Nanobody design against a stress-response A/B barrel domain-containing protein

The target is a stress-response A/B barrel domain-containing protein from Bacillota, with this sequence: MIRHVVMWKFRPGTEAEQNRFFEGLRGLQGVIPQLLRCEVAVNVGKGNYDAVLVSDFASLQDLETYKNDPRHKAVSALCKSIREDRVAVDYEF

The starting nanobody, numbered sequentially along its chain, is: QVQLVESGGGVVQPGRSLRLSCAASGSTSDIEVMGWYRQAPGKQRELVASIVIALSYPNYADSVKGRFTISRDNSKNTMYLQMNSLKPEDTAVYYCYAIAKDGYSPDSDAYVKYWGQGTQVTVSS

Computed backbone of the complex, before any changes:
């Protein structure tokens, strides 16, 4: 299985758009079959990043299929419009 | 590749309106976000407005909410910024921008920003 972990920094003053983005990501679970687990959380500490996604897929091919789904692309475009930084790690477990 | 051409800038009195246009050409099907930044002399570029294409979802800087409206004409690949109740602090060069999928990258999340050349808006007596 593959775990996809993403962290973002967002432009200050975009809290409403951030929440819409998080709701959009959560709303893909049960809709896009390849998305097996989706957890989105806001950083409560003093860390460098504002939020994290942890998501699970059966394979790297399934992750790529999910990324190219039009419903995911629409949610991702909202993130691109408000984010200042993004880091990601994909690992096998 | 995407090319962006702005028009509609000018000199206006406070309280008046202007409408900026941004025509997009080239690989326009790859565009995911369009919007406007502005830069006043001696300041950094700041977001004014943007729209996420697939969602038709607009986003505005606090300083322009209620006065500016972003819109699109899909048939002409053209984006507009209607600027009402203009103030001297709105004086800046306004840049159209777009975020497009990077078709040359193997990373499916990769994107490229494109910028227009800018159009001057001056609000003064």
């Amino acid at each position: 299985m593959i775990r996809h972990v993403v962290m973002w920094k967002f432009r200050p003053g975009t809290e409403a758009e951030q929440n819409r983005f998080f709701e959009g990501l959560r709303g893909l679970q049960g809709v896009i079959p390849q998305l097996l687990r989706c957890e989105v959380a806001v950083n409560v500490g003093k860390g460098n990043y504002d939020a994290v996604l942890v998501s699970d897929f059966a394979s790297l091919q399934d992750l790529e299929t999910y990324k190219n789904d039009p419903r995911h692309k629409a949610v991702s475009a909202l993130c691109k419009s408000i984010r200042e930084d993004r880091v990601a790690v994909d690992y096998e477990f | 590749q995407v090319q962006l051409v702005e028009s509609g800038g000018g000199v206006v009195q406070p309280g008046r309106s202007l409408r900026l246009s941004c025509a997009a050409s080239g690989s326009t099907s790859d565009i995911e976000v369009m919007g406007w930044y502005r830069q006043a002399p001696g300041k950094q570029r700041e977001l004014v407005a943007s729209i996420v294409i697939a969602l038709s979802y607009p986003n505005y800087a606090d300083s322009v909410k209620g006065r500016f409206t972003i819109s699109r004409d899909n048939s002409k690949n053209t984006m507009y910024l209607q600027m009402n109740s203009l103030k001297p602090e709105d004086t800046a060069v306004y840049y159209c921008y777009a975020i497009a999928k990077d078709g040359y990258s193997p990373d499916s999340d990769a994107y490229v920003k494109y910028w227009g050349q800018g159009t001057q808006v001056t609000v003064s007596s």

All structures here are computer models, and the effects on binding are predicted from them rather than measured.

The first mutant of the binder combines A54Y, Y57V and I99T, and in the model it appears to impair binding severely. In the starting binder, CDR2 residue A54 rests on target A74, Y57 lies against target R20 and hydrogen bonds to it, and I99 in CDR3 packs against target K80 and S81. The mutant has no reliable pose. Crowding at 54 and lost packing at 57 and 99 are plausible causes, but they cannot be separated. The starting sequence remains the working design.

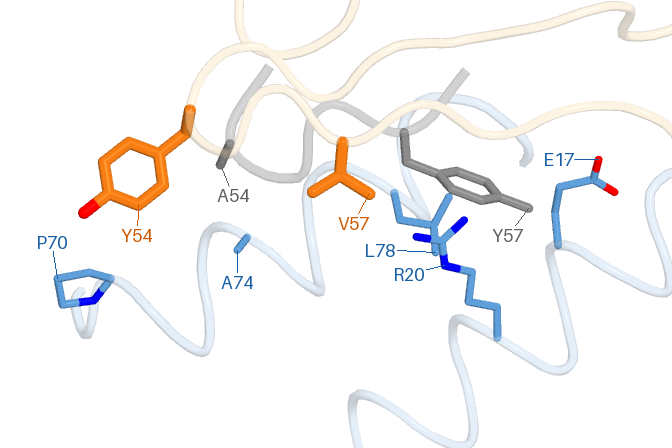
Y57V and A54Y near target E17, R20, A74 and L78, with old side chains in gray, new ones in orange and target residues in blue. Here and below, any dashes link polar atoms that lie close in one sampled model; the text goes by what most predictions agree on, which may be fewer bonds.

Carrying D109W, the modeled complex appears far less stable than that of the working design. Binder D109, in CDR3, packs against target R86 and forms a salt bridge with it. Tryptophan removes the negative charge and adds a bulky ring, and no dependable pose emerges. This suggests that the site needs a small acidic side chain, and D109 stays.

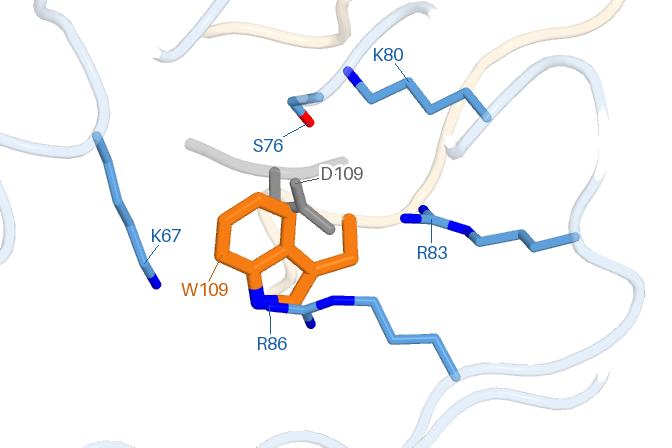
D109W laid onto the earlier design's pose, with target K67, S76, K80, R83 and R86.

If the binder takes S50N, K101E and S108P together, its complex is expected to form more readily. In CDR2, S50 has no consistent contact, whereas N50 hydrogen bonds to the backbone of target S81. In CDR3, K101 sits close to the like charge of target K73, and E101 turns that pairing into a salt bridge. S108 only grazes the target, while P108 packs on target K67 and makes a backbone hydrogen bond to target K80.

Elsewhere, binder D107 gains a salt bridge with target K67, binder E32 and L55 gain packing on target K80 and L78 respectively, and binder V33 leaves target A77. Better charge matching and a stiffer loop may both help, though this mutant cannot divide the credit. All three substitutions enter the working design.

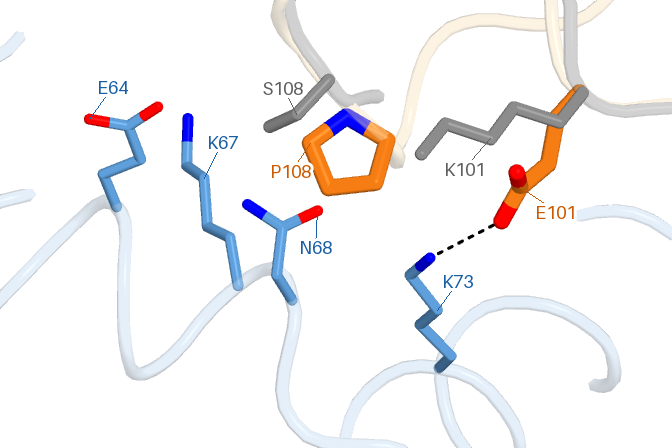
S108P and K101E with target E64, K67, N68 and K73.

In the modeling, A110E appears to boost binding. Binder A110, in CDR3, only brushes target K80, and E110 is similarly marginal, near target K80 and R86. Direct contacts do not explain the gain, although another negative charge beside this basic patch may provide longer-range attraction. E110 is carried forward.

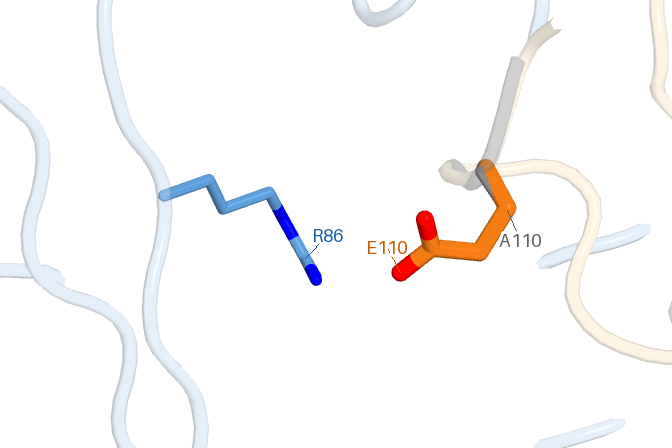
A110E with target R86.

The computed result for E32I, N59Y and D109W together is much weaker binding. In the working design, CDR1 residue E32 packs on target A77 and K80 and forms a salt bridge with that lysine, while N59 in CDR2 rests on target E17. Binder D109 now has salt bridges with target K67 and R86, a hydrogen bond to target S76 and a backbone hydrogen bond to target R83. The mutant cannot be placed with confidence. D109W had the same effect alone and may be sufficient here, so little is learned about the other two substitutions. None is kept.

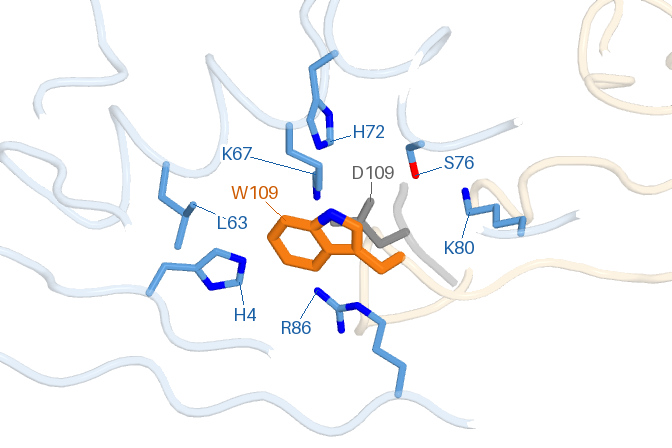
D109W with target K67, H72, S76, K80 and R86.

According to the prediction, the mutant with E32N, Y57V and N59H binds worse than the working design. Binder N32 keeps the packing on target A77 and K80, but a neutral hydrogen bond replaces the salt bridge. Y57 spans target E17, R20 and L78, whereas the shorter valine hardly reaches R20. H59 retains the packing on target E17 and adds a hydrogen bond to it. The losses at 32 and 57 probably outweigh that addition, and the set is dropped.

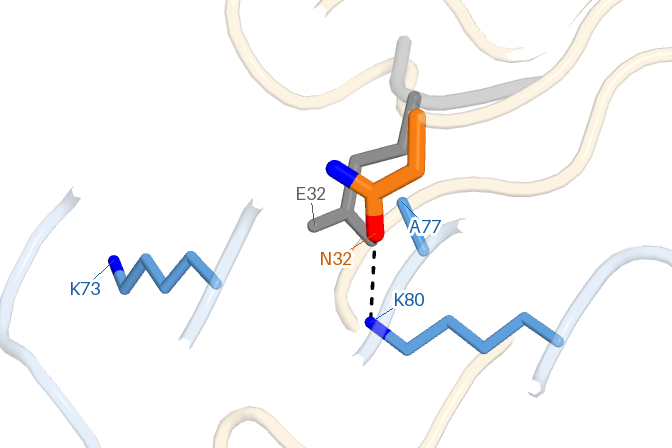
E32N with target K73, A77 and K80.

Y111F is modeled next, and it appears to leave binding essentially unaffected. Tyrosine and phenylalanine at this CDR3 position both pack against target K80 and R83. The ring, which can lie along the aliphatic parts of these long side chains, seems to matter more than the hydroxyl. The working design keeps Y111.

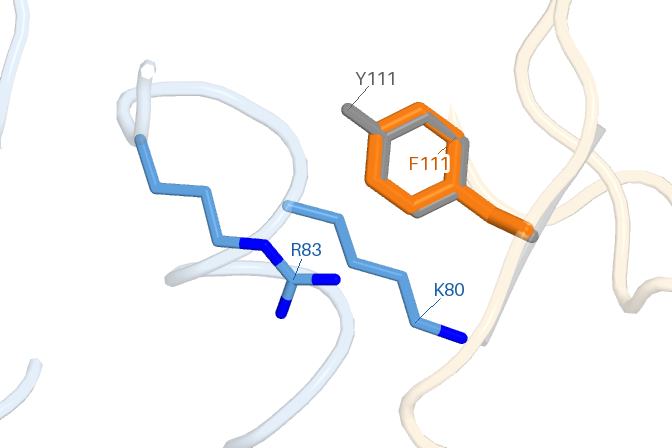
Y111F with target K80 and R83.

With L55D, Y57M and Y111G, the predicted complex appears less stable than that of the working design. Binder L55, in CDR2, covers target A74 and L78, a nonpolar helical surface where aspartate finds no lasting contact. M57 retains only target R20 among the tyrosine's partners, and G111 scarcely meets target K80. Binder E32, V52 and A54 also lose packing on target A77, L78 and A74 respectively, although binder D109 gains a hydrogen bond to target H72. Widespread loss of packing is the likely cause, with no single substitution to blame, and none is retained.

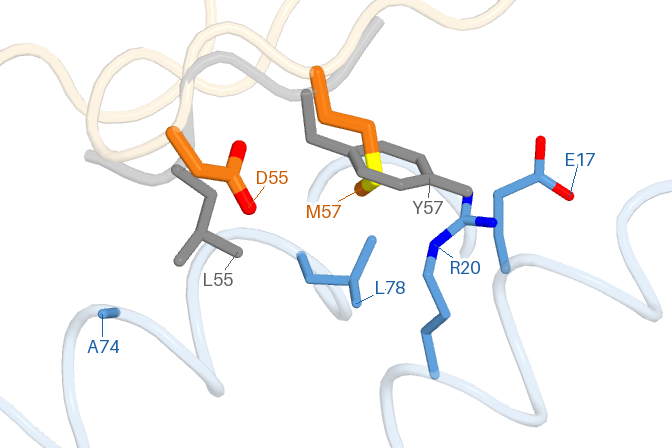
Y57M and L55D with target E17, R20, A74 and L78.

If the binder takes N50Y, the complex is predicted to form less readily. The tyrosine exchanges the asparagine's hydrogen bond to the backbone of target S81 for packing on target S81 and I82. Meanwhile binder E32 loses its packing on target A77 and K80, and binder V33 loses target S81. The larger ring may be holding CDR1 away from the helix. N50 stays.

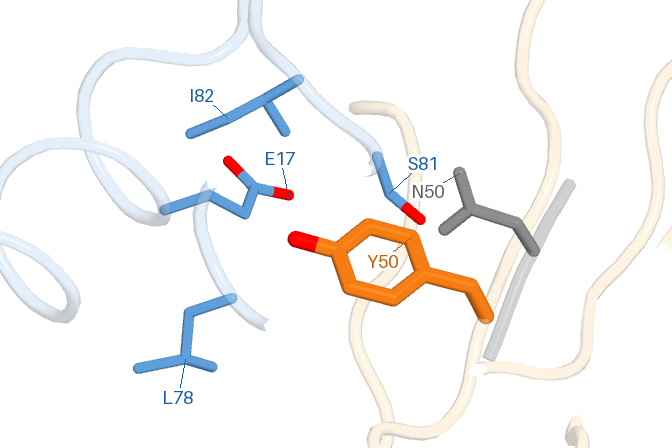
N50Y with target E17, L78, S81 and I82.

By the calculation, D109P appears to compromise binding heavily. Binder P109 makes no steady contact, so the aspartate's links to target K67, S76, R83 and R86 all disappear. Binder P108 also loses target K67 and K80, and binder E32 slips off target A77; new packing of binder N50 on target S81 does not compensate. Proline has neither a charge nor a backbone NH, and it may also distort the loop. As with tryptophan, the result points to the aspartate as an anchor, and it is retained.

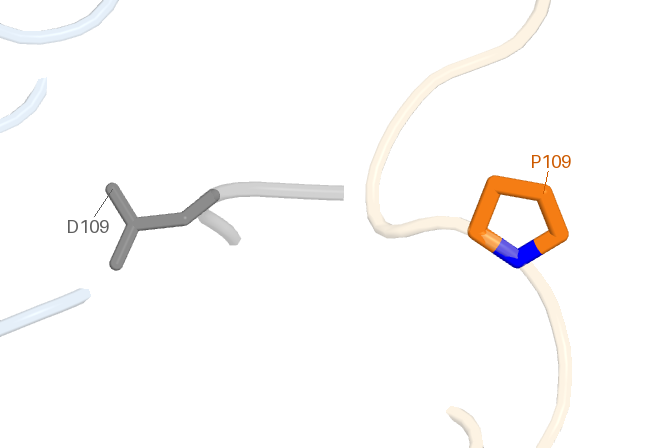
D109P with the old binder laid onto the new pose and no target residue close enough to draw.

For N59D, computed binding is about unaltered. Both binder side chains pack against target E17, but aspartate brings a like charge close to it, and binder N50 loses its hydrogen bond to target S81. These changes look unfavorable yet cost little, perhaps because solvent screens the charges. The working design keeps N59.

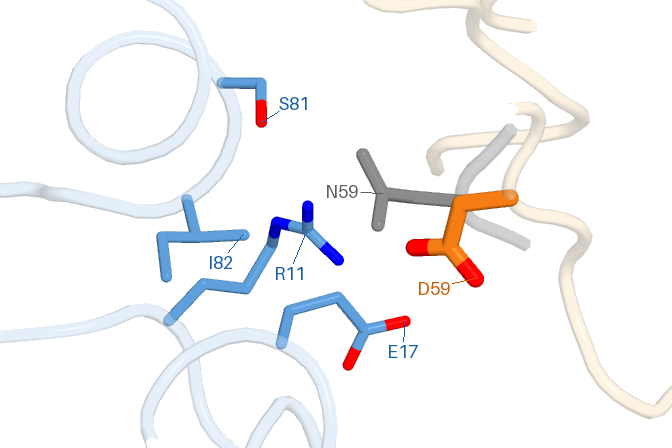
N59D with target R11, E17, S81 and I82.

The P108S mutant is predicted to bind worse than the working design. Binder S108 preserves the backbone hydrogen bond to target K80 and adds a hydrogen bond to the backbone of target K67, but lacks the proline's packing on target K67 and K73. This reversal isolates one of the earlier three substitutions and indicates that proline contributes in its own right, probably through packing and by restraining CDR3. P108 stays.

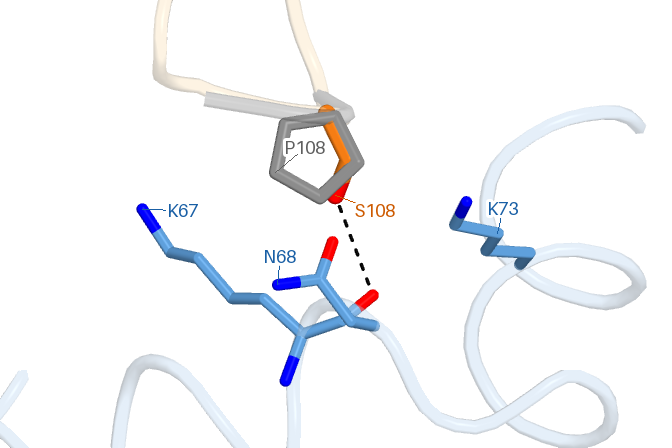
P108S with target K67, N68 and K73.

The model of P58I appears to show enhanced binding. Neither proline nor isoleucine at this CDR2 position is in steady contact with the target, and the hydrogen bond from binder N50 to target S81 is lost, so the contacts do not account for the result. Removing proline may let the backbone settle better around neighboring Y57. I58 joins the working design.

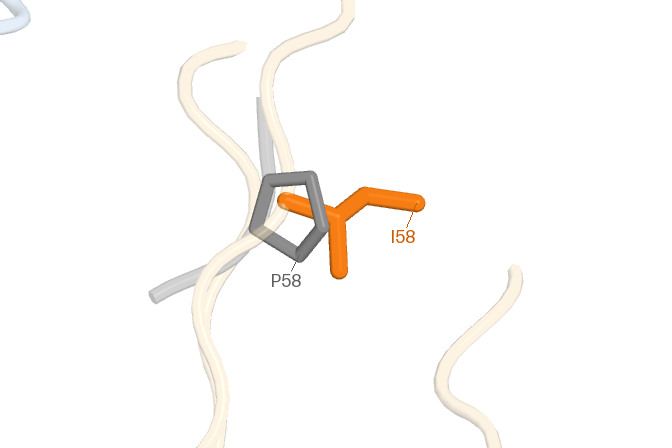
P58I, with no target residue close enough to draw.

Carrying L55F, the computed complex appears less stable than that of the working design. The phenylalanine keeps the leucine's contacts with target A74 and L78 and extends to target V75. Binder N50 regains its hydrogen bond to target S81, and binder P108 adds packing on target K73. The extra contacts do not explain a decline; possibly a rigid, flat ring fits this surface less comfortably than leucine. L55 is retained.

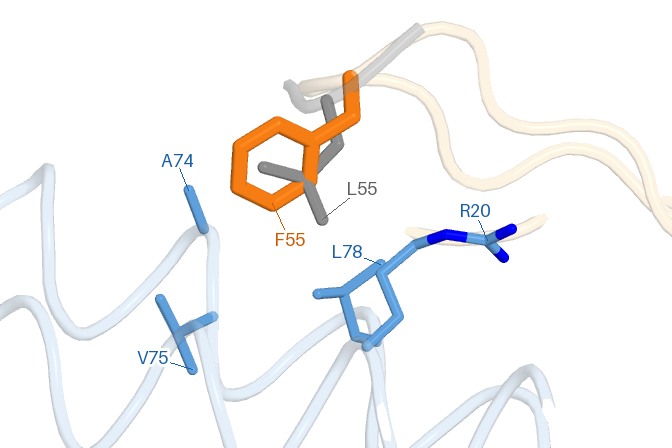
L55F with target R20, A74, V75 and L78.

Given N50G, Y57E and E101K, the complex is expected to form far less readily. No trustworthy pose is found. Binder N50 only skims target S81 in the working design, but Y57 covers target E17, R20 and L78, and E101 packs and forms a salt bridge with target K73. Glutamate at 57 would trade the ring for an acid near target E17, while lysine at 101 would restore the like-charge pairing. Either could contribute, and the whole set is discarded.

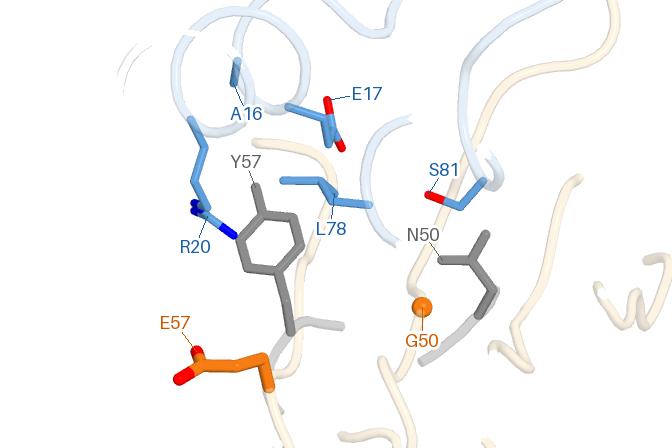
Y57E and N50G with target A16, E17, R20, L78 and S81.

In the prediction, D107Y appears to compromise binding. Binder D107, in CDR3, forms a salt bridge with target K67, whereas the tyrosine finds no stable partner. Binder E101 also loses packing on target K73, and binder D109 loses its hydrogen bond to target S76. The aspartate thus seems to help seat its neighbors as well as pair with the lysine, and it stays.

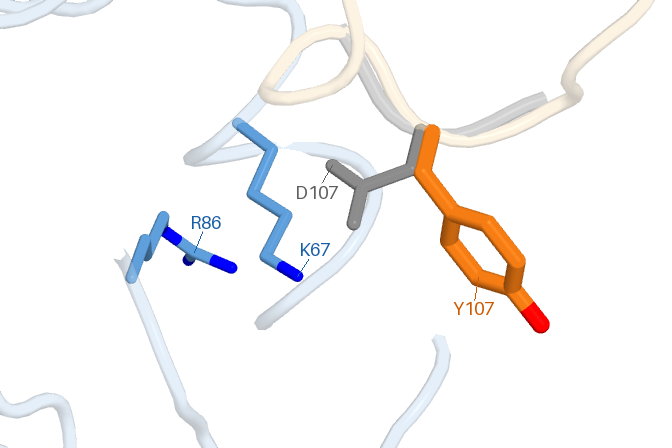
D107Y with target K67 and R86.

The calculation for L55F, I99Y and P108F gives much weaker binding. In the working design, binder L55 packs on target A74 and L78, I99 on target K80, and P108 on target K67 and N68, with its backbone hydrogen bonded to target K80. With aromatic rings at all three sites, the pose is unresolved. L55F alone was less damaging, so crowding at 99 or 108, or loss of the proline's restraint, probably adds to the cost. None is adopted.

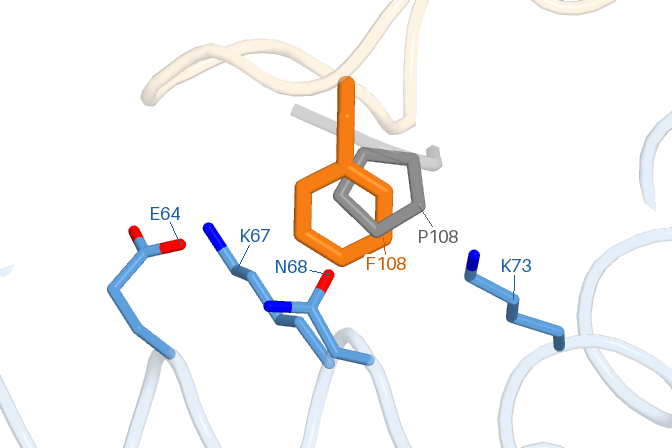
P108F with target E64, K67, N68 and K73.

According to the model, the mutant with P108G, D109E and E110G binds far worse than the working design. Binder G108 loses the proline's packing and backbone hydrogen bond, and G110 remains peripheral like the glutamate it replaces. E109 keeps the hydrogen bonds to target S76 and R83 and the packing on target R86, but forms a salt bridge with R83 instead of K67 and R86. Binder D107 switches from target K67 to R86, and binder E101 loses packing on target K73. Two flexible glycines and a longer acid plausibly rearrange the loop, though their individual effects are unknown. The working design is unchanged.

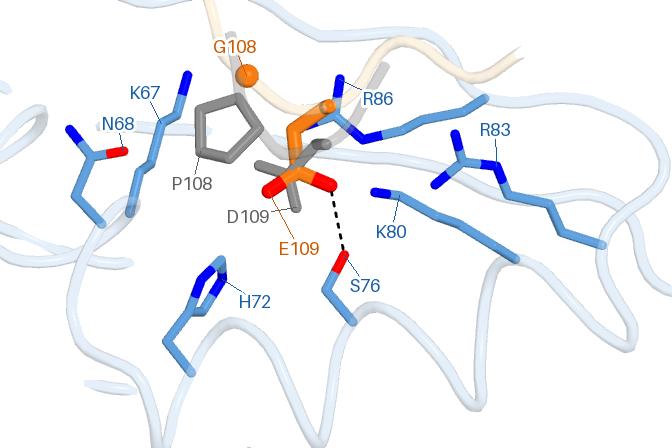
D109E and P108G with target K67, N68, S76, K80, R83 and R86.

Modeled on its own, E32M appears to impair binding. The methionine still packs on target A77 but gives up both the packing and the salt bridge with target K80. In CDR3, binder E101 loses packing on target K73, D107 its salt bridge with target K67, and D109 its hydrogen bond to target S76. The glutamate's charge likely helps position the binder as a whole, and E32 is kept.

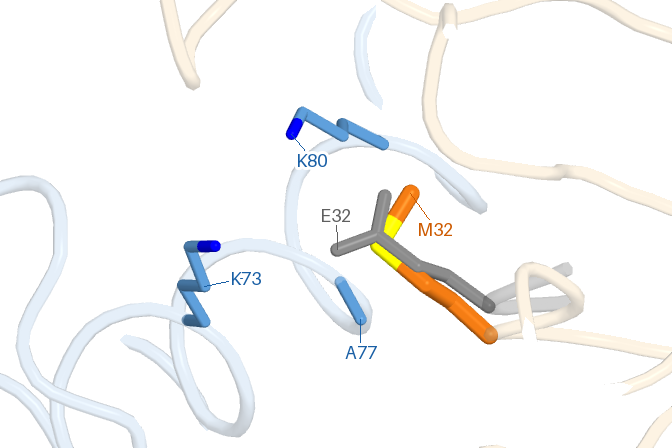
E32M with target K73, A77 and K80.

The best design overall carries S50N, P58I, K101E, S108P and A110E. It has a confidently modeled interface and is predicted to bind far better than the starting nanobody. Its sequence is: QVQLVESGGGVVQPGRSLRLSCAASGSTSDIEVMGWYRQAPGKQRELVANIVIALSYINYADSVKGRFTISRDNSKNTMYLQMNSLKPEDTAVYYCYAIAEDGYSPDPDEYVKYWGQGTQVTVSS

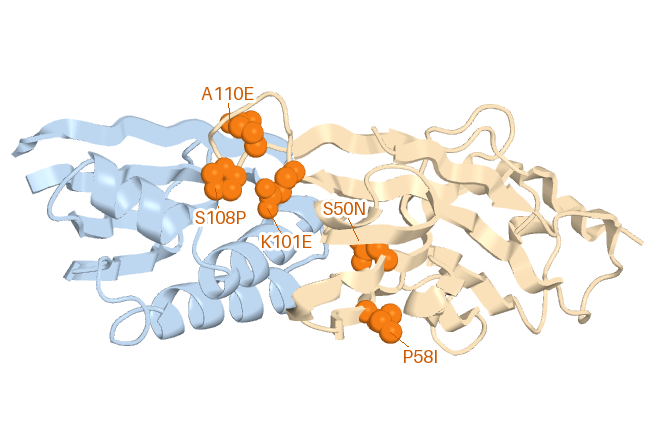
The whole final complex, with the target in pale blue, the binder in pale orange and side chains that differ from the start as orange spheres.

The predictions favor a binder that meets this target's basic residues with acids. Binder D109, between target K67 and R86, is the clearest anchor, supported by D107 against target K67, E32 against target K80 and E101 against target K73, though E101 was only tested in combinations. Proline is preferred at binder position 108, and E110 and I58 help without clear direct contacts.

On the target helix bearing A74, A77 and L78, the models favor modest nonpolar side chains, as in binder V52, A54 and L55. Binder Y57 spans target E17, R20 and L78, and every mutant replacing it fares worse, always alongside other substitutions. Binder I99 packs on target K80, and either tyrosine or phenylalanine serves at 111, while 59 accepts asparagine or aspartate. The predictions argue against removing the salt-bridging acids, loosening CDR3 around 108 to 110, and putting aromatic rings at 50, 55, 107 or 109, even where a ring adds contacts.